Reading a nanobody's interface with the copper chaperone CopZ

The target is CopZ from Pedobacter cryoconitis, possibly a single domain of it: MKMLGLEISNLKDGYCISTVTLSVLNTPGAYLIAVLPGIMVISYEPLLTSVEKIMRAVTRLGYKIKKIVQ

The starting binder is a nanobody of 125 residues: QVQLVESGGGSVQAGGSLRLSCVASGDTSSVNVMGWFRQAPGKEREGVAALVKFVNRGYYADSVKGRFTVSLDNAKNTVYLQMNSLKPEDTALYYCAAASNSLGLVFGPSSYRYWGQGTQVTVSA

The site is mostly a nonpolar strand surface of the target, including M3 to G5, L32 to L36, I39, V41 and V69. In the binder, numbered sequentially, CDR2 covers one part of it with V52, F54, V55, R57 and Y59. CDR3 runs along the target's L32 to L36, with S102 and G104 making backbone hydrogen bonds, and N32 of CDR1 rests on the target's I33.

All structures and effects here come from computational prediction, so real binding may differ. Each mutant is built from and compared with the best design so far, called the parent. Edits are always in the binder.

What does G104I do in CDR3? It is expected to reduce affinity. Glycine's backbone hydrogen bond to the target's V35 disappears, and isoleucine only grazes A34 and V35. The binder's S102 also loses its bond to the target's I33. A branched side chain probably disturbs the close approach that backbone pairing needs.

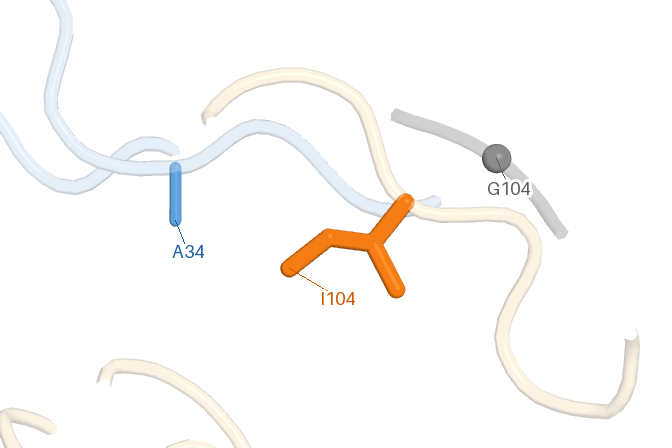
G104I beside the target's A34, with the old side chain gray, the new one orange and target residues blue. Only one of the repeated predictions is pictured each time, with dashes for its possible hydrogen bonds; only those that persist from model to model count as bonds in the text.

How do F54T and L103I fare together? The pair is expected to reduce affinity greatly, and the mutant has no reliable bound arrangement. In the parent, F54 spreads over the target's M3, L4, G5, V41, V69 and Q70, while L103 meets L32 and A34. Threonine seems too small to replace the ring, but the edits cannot be separated here.

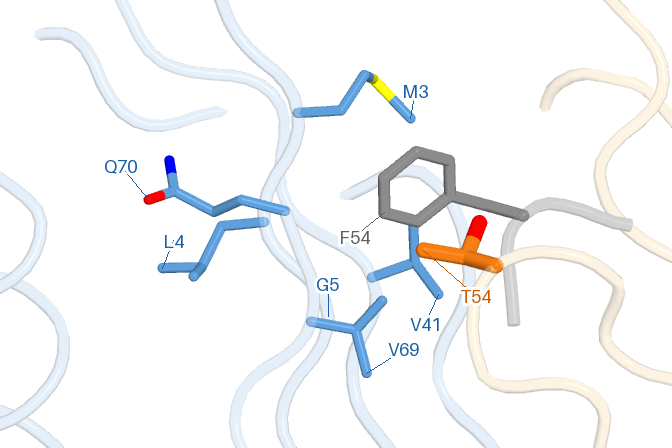
F54T with the target's M3, L4, G5, V41, V69 and Q70.

What about N32F with V55N? A large drop in affinity is predicted, and the binder cannot be placed with confidence. Asparagine brings a polar amide to where V55 meets the target's G5, V41 and V69, and phenylalanine adds bulk beside I33. Either could be responsible.

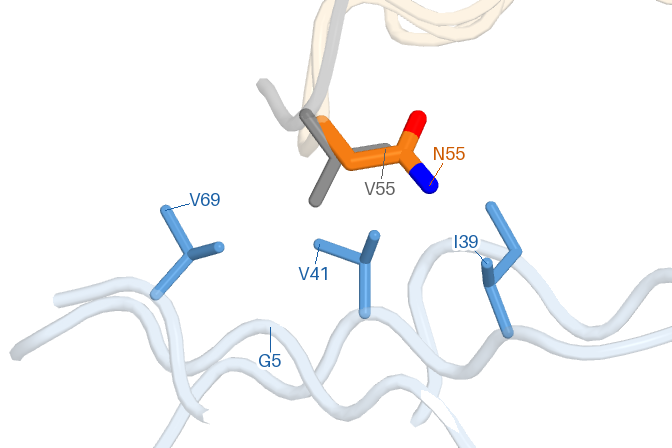
V55N with the target's G5, I39, V41 and V69.

What happens when V55L and R57L put leucines in CDR2? Affinity is expected to stay about the same, so the parent stays. L55 keeps the target's V41 and V69 but loses G5, while L57 only brushes L36 and the I39 that arginine lay against. The binder's Y59 loses its hydrogen bond to the target's P37, and V52 gains contact with A34. Keeping position 55 nonpolar may help the interface absorb these shifts.

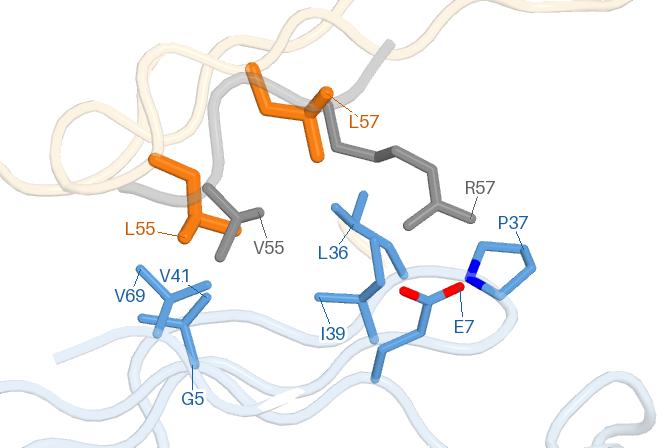
V55L and R57L among target residues including G5, L36, I39, V41 and V69.

And V55A by itself? This edit is expected to reduce affinity. Alanine touches the target's I39 but gives up G5, V41 and V69. A lone methyl group probably leaves this hydrophobic spot underfilled.

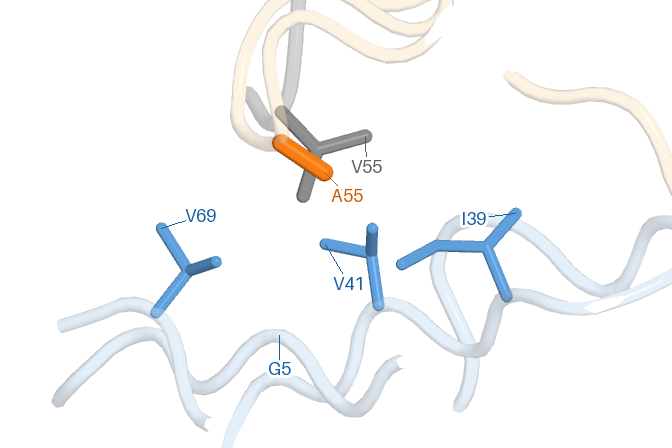
V55A with the target's G5, I39, V41 and V69.

What comes of R57P? It is expected to reduce affinity sharply, with no dependable binding geometry left. Arginine's contact with the target's I39 seems too little to explain this, since the mutant with leucine here held steady. More likely proline, which restricts the backbone and lacks an amide hydrogen, distorts CDR2.

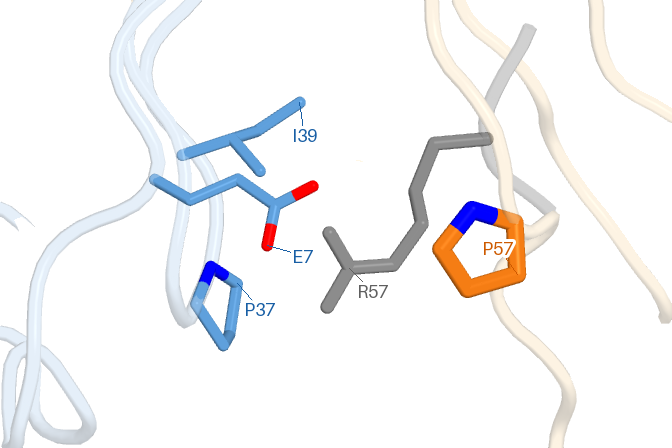
R57P with the target's E7, P37 and I39.

How does CDR2 respond to F54N plus V55I? Predicted affinity falls steeply, and the complex becomes uncertain. Isoleucine preserves valine's character, whereas asparagine puts a small polar group where a ring covered the target's M3, V41 and V69. F54N is the likelier cause, though it is not isolated.

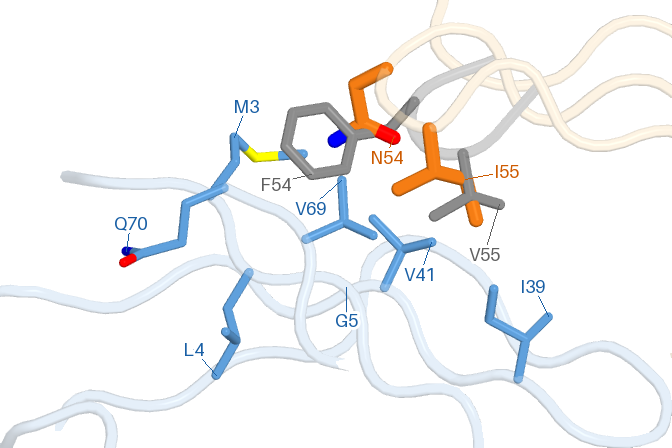
F54N and V55I among target residues including M3, G5, I39, V41 and V69.

What do Y59S and S102V do together? They are expected to enhance affinity greatly, and this mutant becomes the parent. S59 only skims the target's L36, giving up tyrosine's contacts with P37 and I39. V102 keeps the backbone bonds to I33 and V35. Elsewhere, the binder's N101 gains a hydrogen bond to the backbone of the target's L32, R57 reaches E7, and V52 meets L36. Valine favors an extended backbone and may steady the strand pairing, but neither edit can be credited alone.

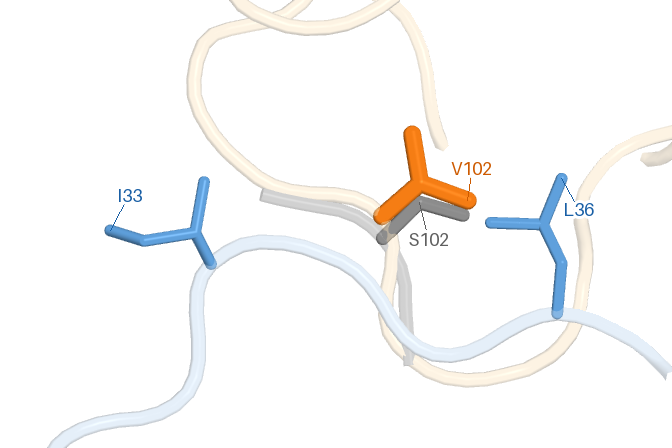
S102V with the target's I33 and L36.

What is the effect of G104Y on this parent? Affinity is expected to decline. Tyrosine reaches I17 in a target helix, but the backbone bond to V35 goes, as does the bond from the binder's N101 to the target's L32. As with isoleucine, added bulk appears to cost more in backbone pairing than it returns.

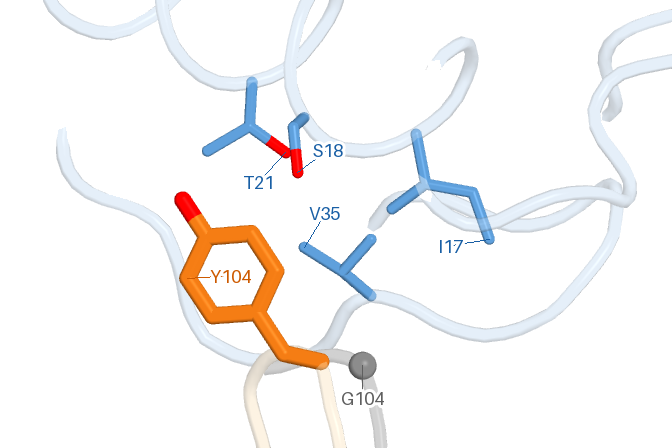
G104Y with the target's I17, S18, T21 and V35.

Where does F54S with N101E lead? It is expected to reduce affinity severely, and no trustworthy complex emerges. Serine cannot cover the patch that F54 occupies, and glutamate replaces the residue bonded to the backbone of the target's L32 with a charge beside a nonpolar strand. Both may contribute.

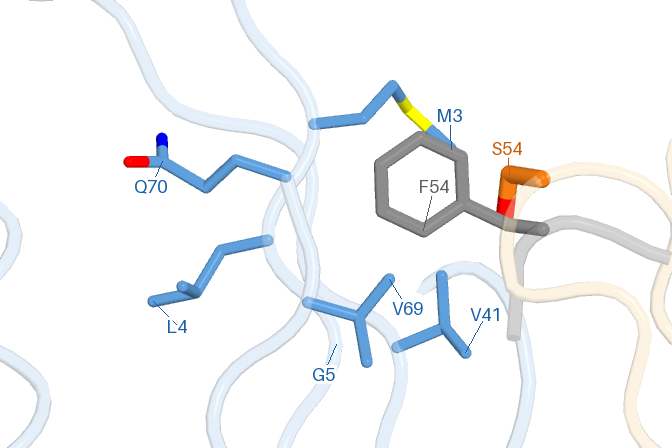
F54S with the target's M3, L4, G5, V41, V69 and Q70.

How do N32I and V102I compare with the parent? The two are expected to reduce affinity. I32 still meets the target's I33, and I102 keeps its backbone bonds while adding contact with L36. However, the binder's N101 and G104 lose their hydrogen bonds, and L103 leaves the target's A34. One or both isoleucines may nudge CDR3 out of its fit.

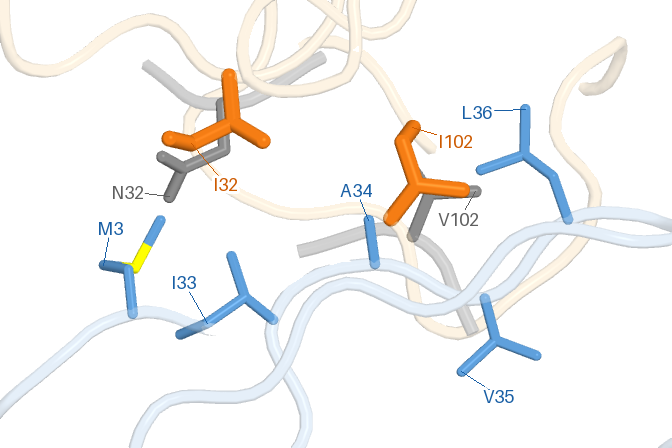
V102I and N32I with the target's M3, I33, A34, V35 and L36.

What follows from R57Y and S59Y? They are expected to enhance affinity, and both are carried forward. Y57 stays against the target's I39 but gives up arginine's salt bridge with E7. The restored Y59 lies over L36 and P37, and the binder's V55 regains the target's V41. Aromatic cover of this nonpolar edge plausibly outweighs the lost ion pair. The result also suggests, without proving it, that S102V drove the earlier gain.

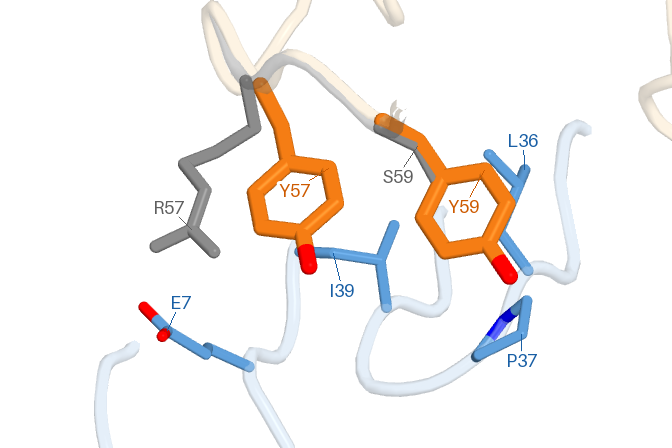
R57Y and S59Y with the target's E7, L36, P37 and I39.

What if Y59F is combined with G104A? The prediction is a large loss of affinity, with no well-defined placement on the target. Phenylalanine keeps the ring that meets the target's L36 and P37 but lacks the hydroxyl. Alanine adds a methyl where glycine bonds to V35. The other mutants at 104 cast suspicion on G104A, though Y59F may share the blame.

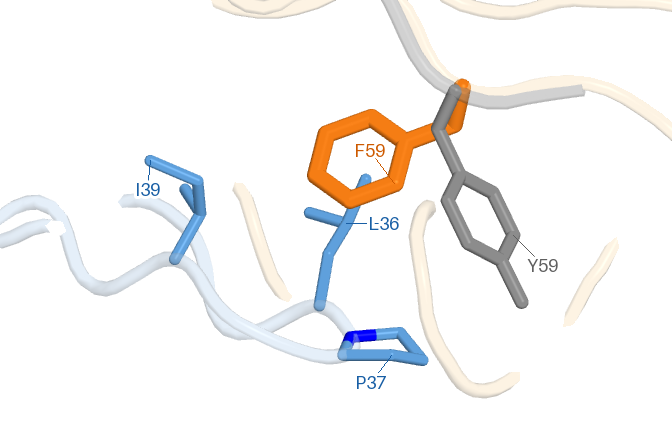
Y59F with the target's L36, P37 and I39.

What does F54L do alone? It is expected to reduce affinity substantially. Leucine still touches the target's M3, L4 and V41, but loses G5, V69 and Q70. Hydrophobicity alone is apparently not enough. A broad, flat ring probably suits the surface over G5, which has no side chain of its own.

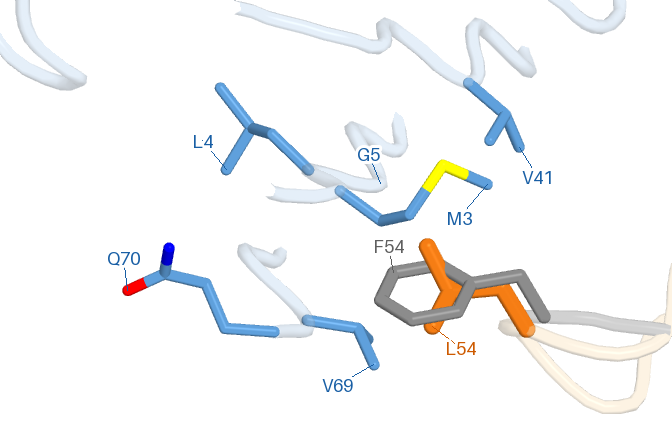
F54L with the target's M3, L4, G5, V41, V69 and Q70.

And L103S in CDR3? Lower affinity is expected. Leucine nestles against the target's L32 and A34, whereas serine makes only glancing contact with V35 and L36. The likely cost is the nonpolar packing that accompanies the backbone bonds on either side.

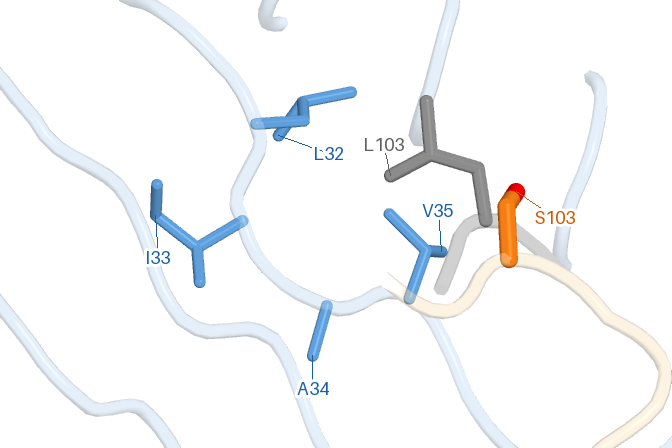
L103S with the target's L32, I33, A34 and V35.

What does L105V change? It is expected to enhance affinity, and the mutant becomes the parent. Leucine had no consistent contact with the target, and valine scarcely reaches L36, so direct contact does not explain the gain. The effect may be indirect: the binder's Y59 recovers its hydrogen bond to the backbone of the target's P37 and its contact with I39, and V102 takes up contact with L36 as V52 loses it.

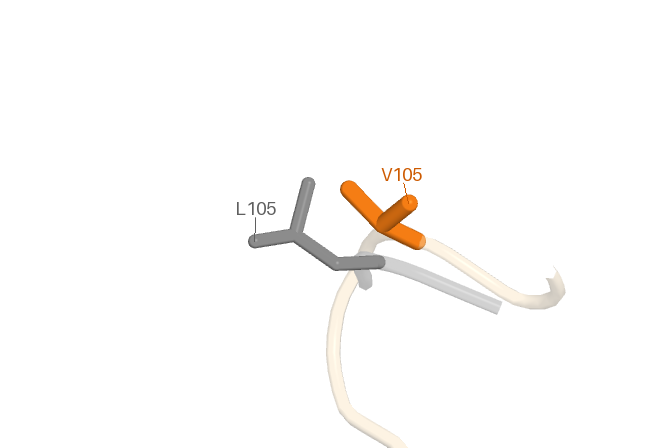
L105V, with no target residue near enough to be drawn.

How does Y57I fare alongside N101M? Affinity is expected to be essentially unchanged, and the parent is kept. I57 retains the target's E7 but leaves I39, which the binder's V52 now touches. M101 exchanges the hydrogen bond to the target's L32 for packing against I33. These trades may roughly cancel.

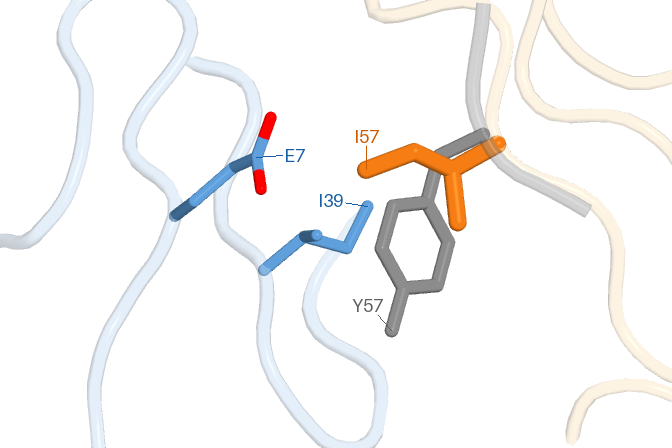
Y57I with the target's E7 and I39.

What results from V55A with Y57Q? This pair is expected to reduce affinity markedly. A55 keeps only the target's I39, losing G5, V41 and V69, and Q57 has no lasting contact where tyrosine met E7 and I39. The binder's N101 also loses its hydrogen bond. V55A was already unfavorable in the starting design, and removing the nearby ring probably compounds it.

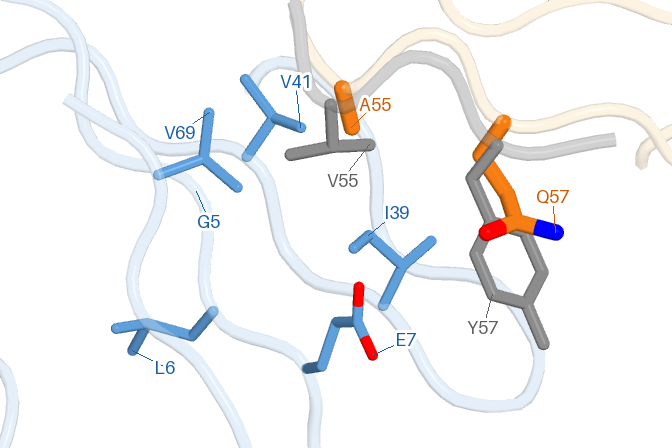
V55A and Y57Q with the target's G5, L6, E7, I39, V41 and V69.

The best design overall carries R57Y, S102V and L105V, with Y59 back as it began. Its modelled interface is confident, and it is expected to bind far better than the start.

Its sequence is: QVQLVESGGGSVQAGGSLRLSCVASGDTSSVNVMGWFRQAPGKEREGVAALVKFVNYGYYADSVKGRFTVSLDNAKNTVYLQMNSLKPEDTALYYCAAASNVLGVVFGPSSYRYWGQGTQVTVSA

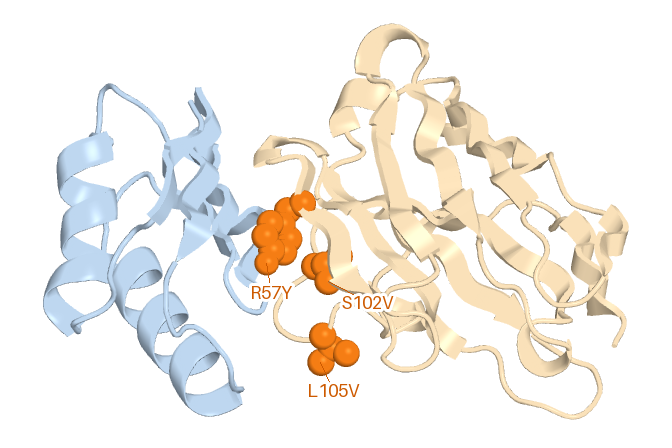
The whole final complex, with the target pale blue, the binder pale orange and side chains that differ from the start as orange spheres.

The predictions favor a binder that combines nonpolar packing with backbone pairing. In CDR2, they favor phenylalanine at 54 over the target's M3 to G5, V41, V69 and Q70, backed by valine at 55, where leucine seems tolerable. Tyrosines at 57 and 59 suit the edge around L36, P37 and I39. Position 57 appears more flexible, and a salt bridge to the target's E7 seems dispensable.

In CDR3, they favor valine at 102 and glycine at 104, whose backbones bond to the target's I33 and V35, with leucine at 103 covering L32 and A34. Valine is preferred to leucine at 105, despite making little contact.

The changes they disfavor are smaller or polar side chains at 54 and 55, proline at 57, serine at 103, and added bulk at 104, even when it reaches new target surface.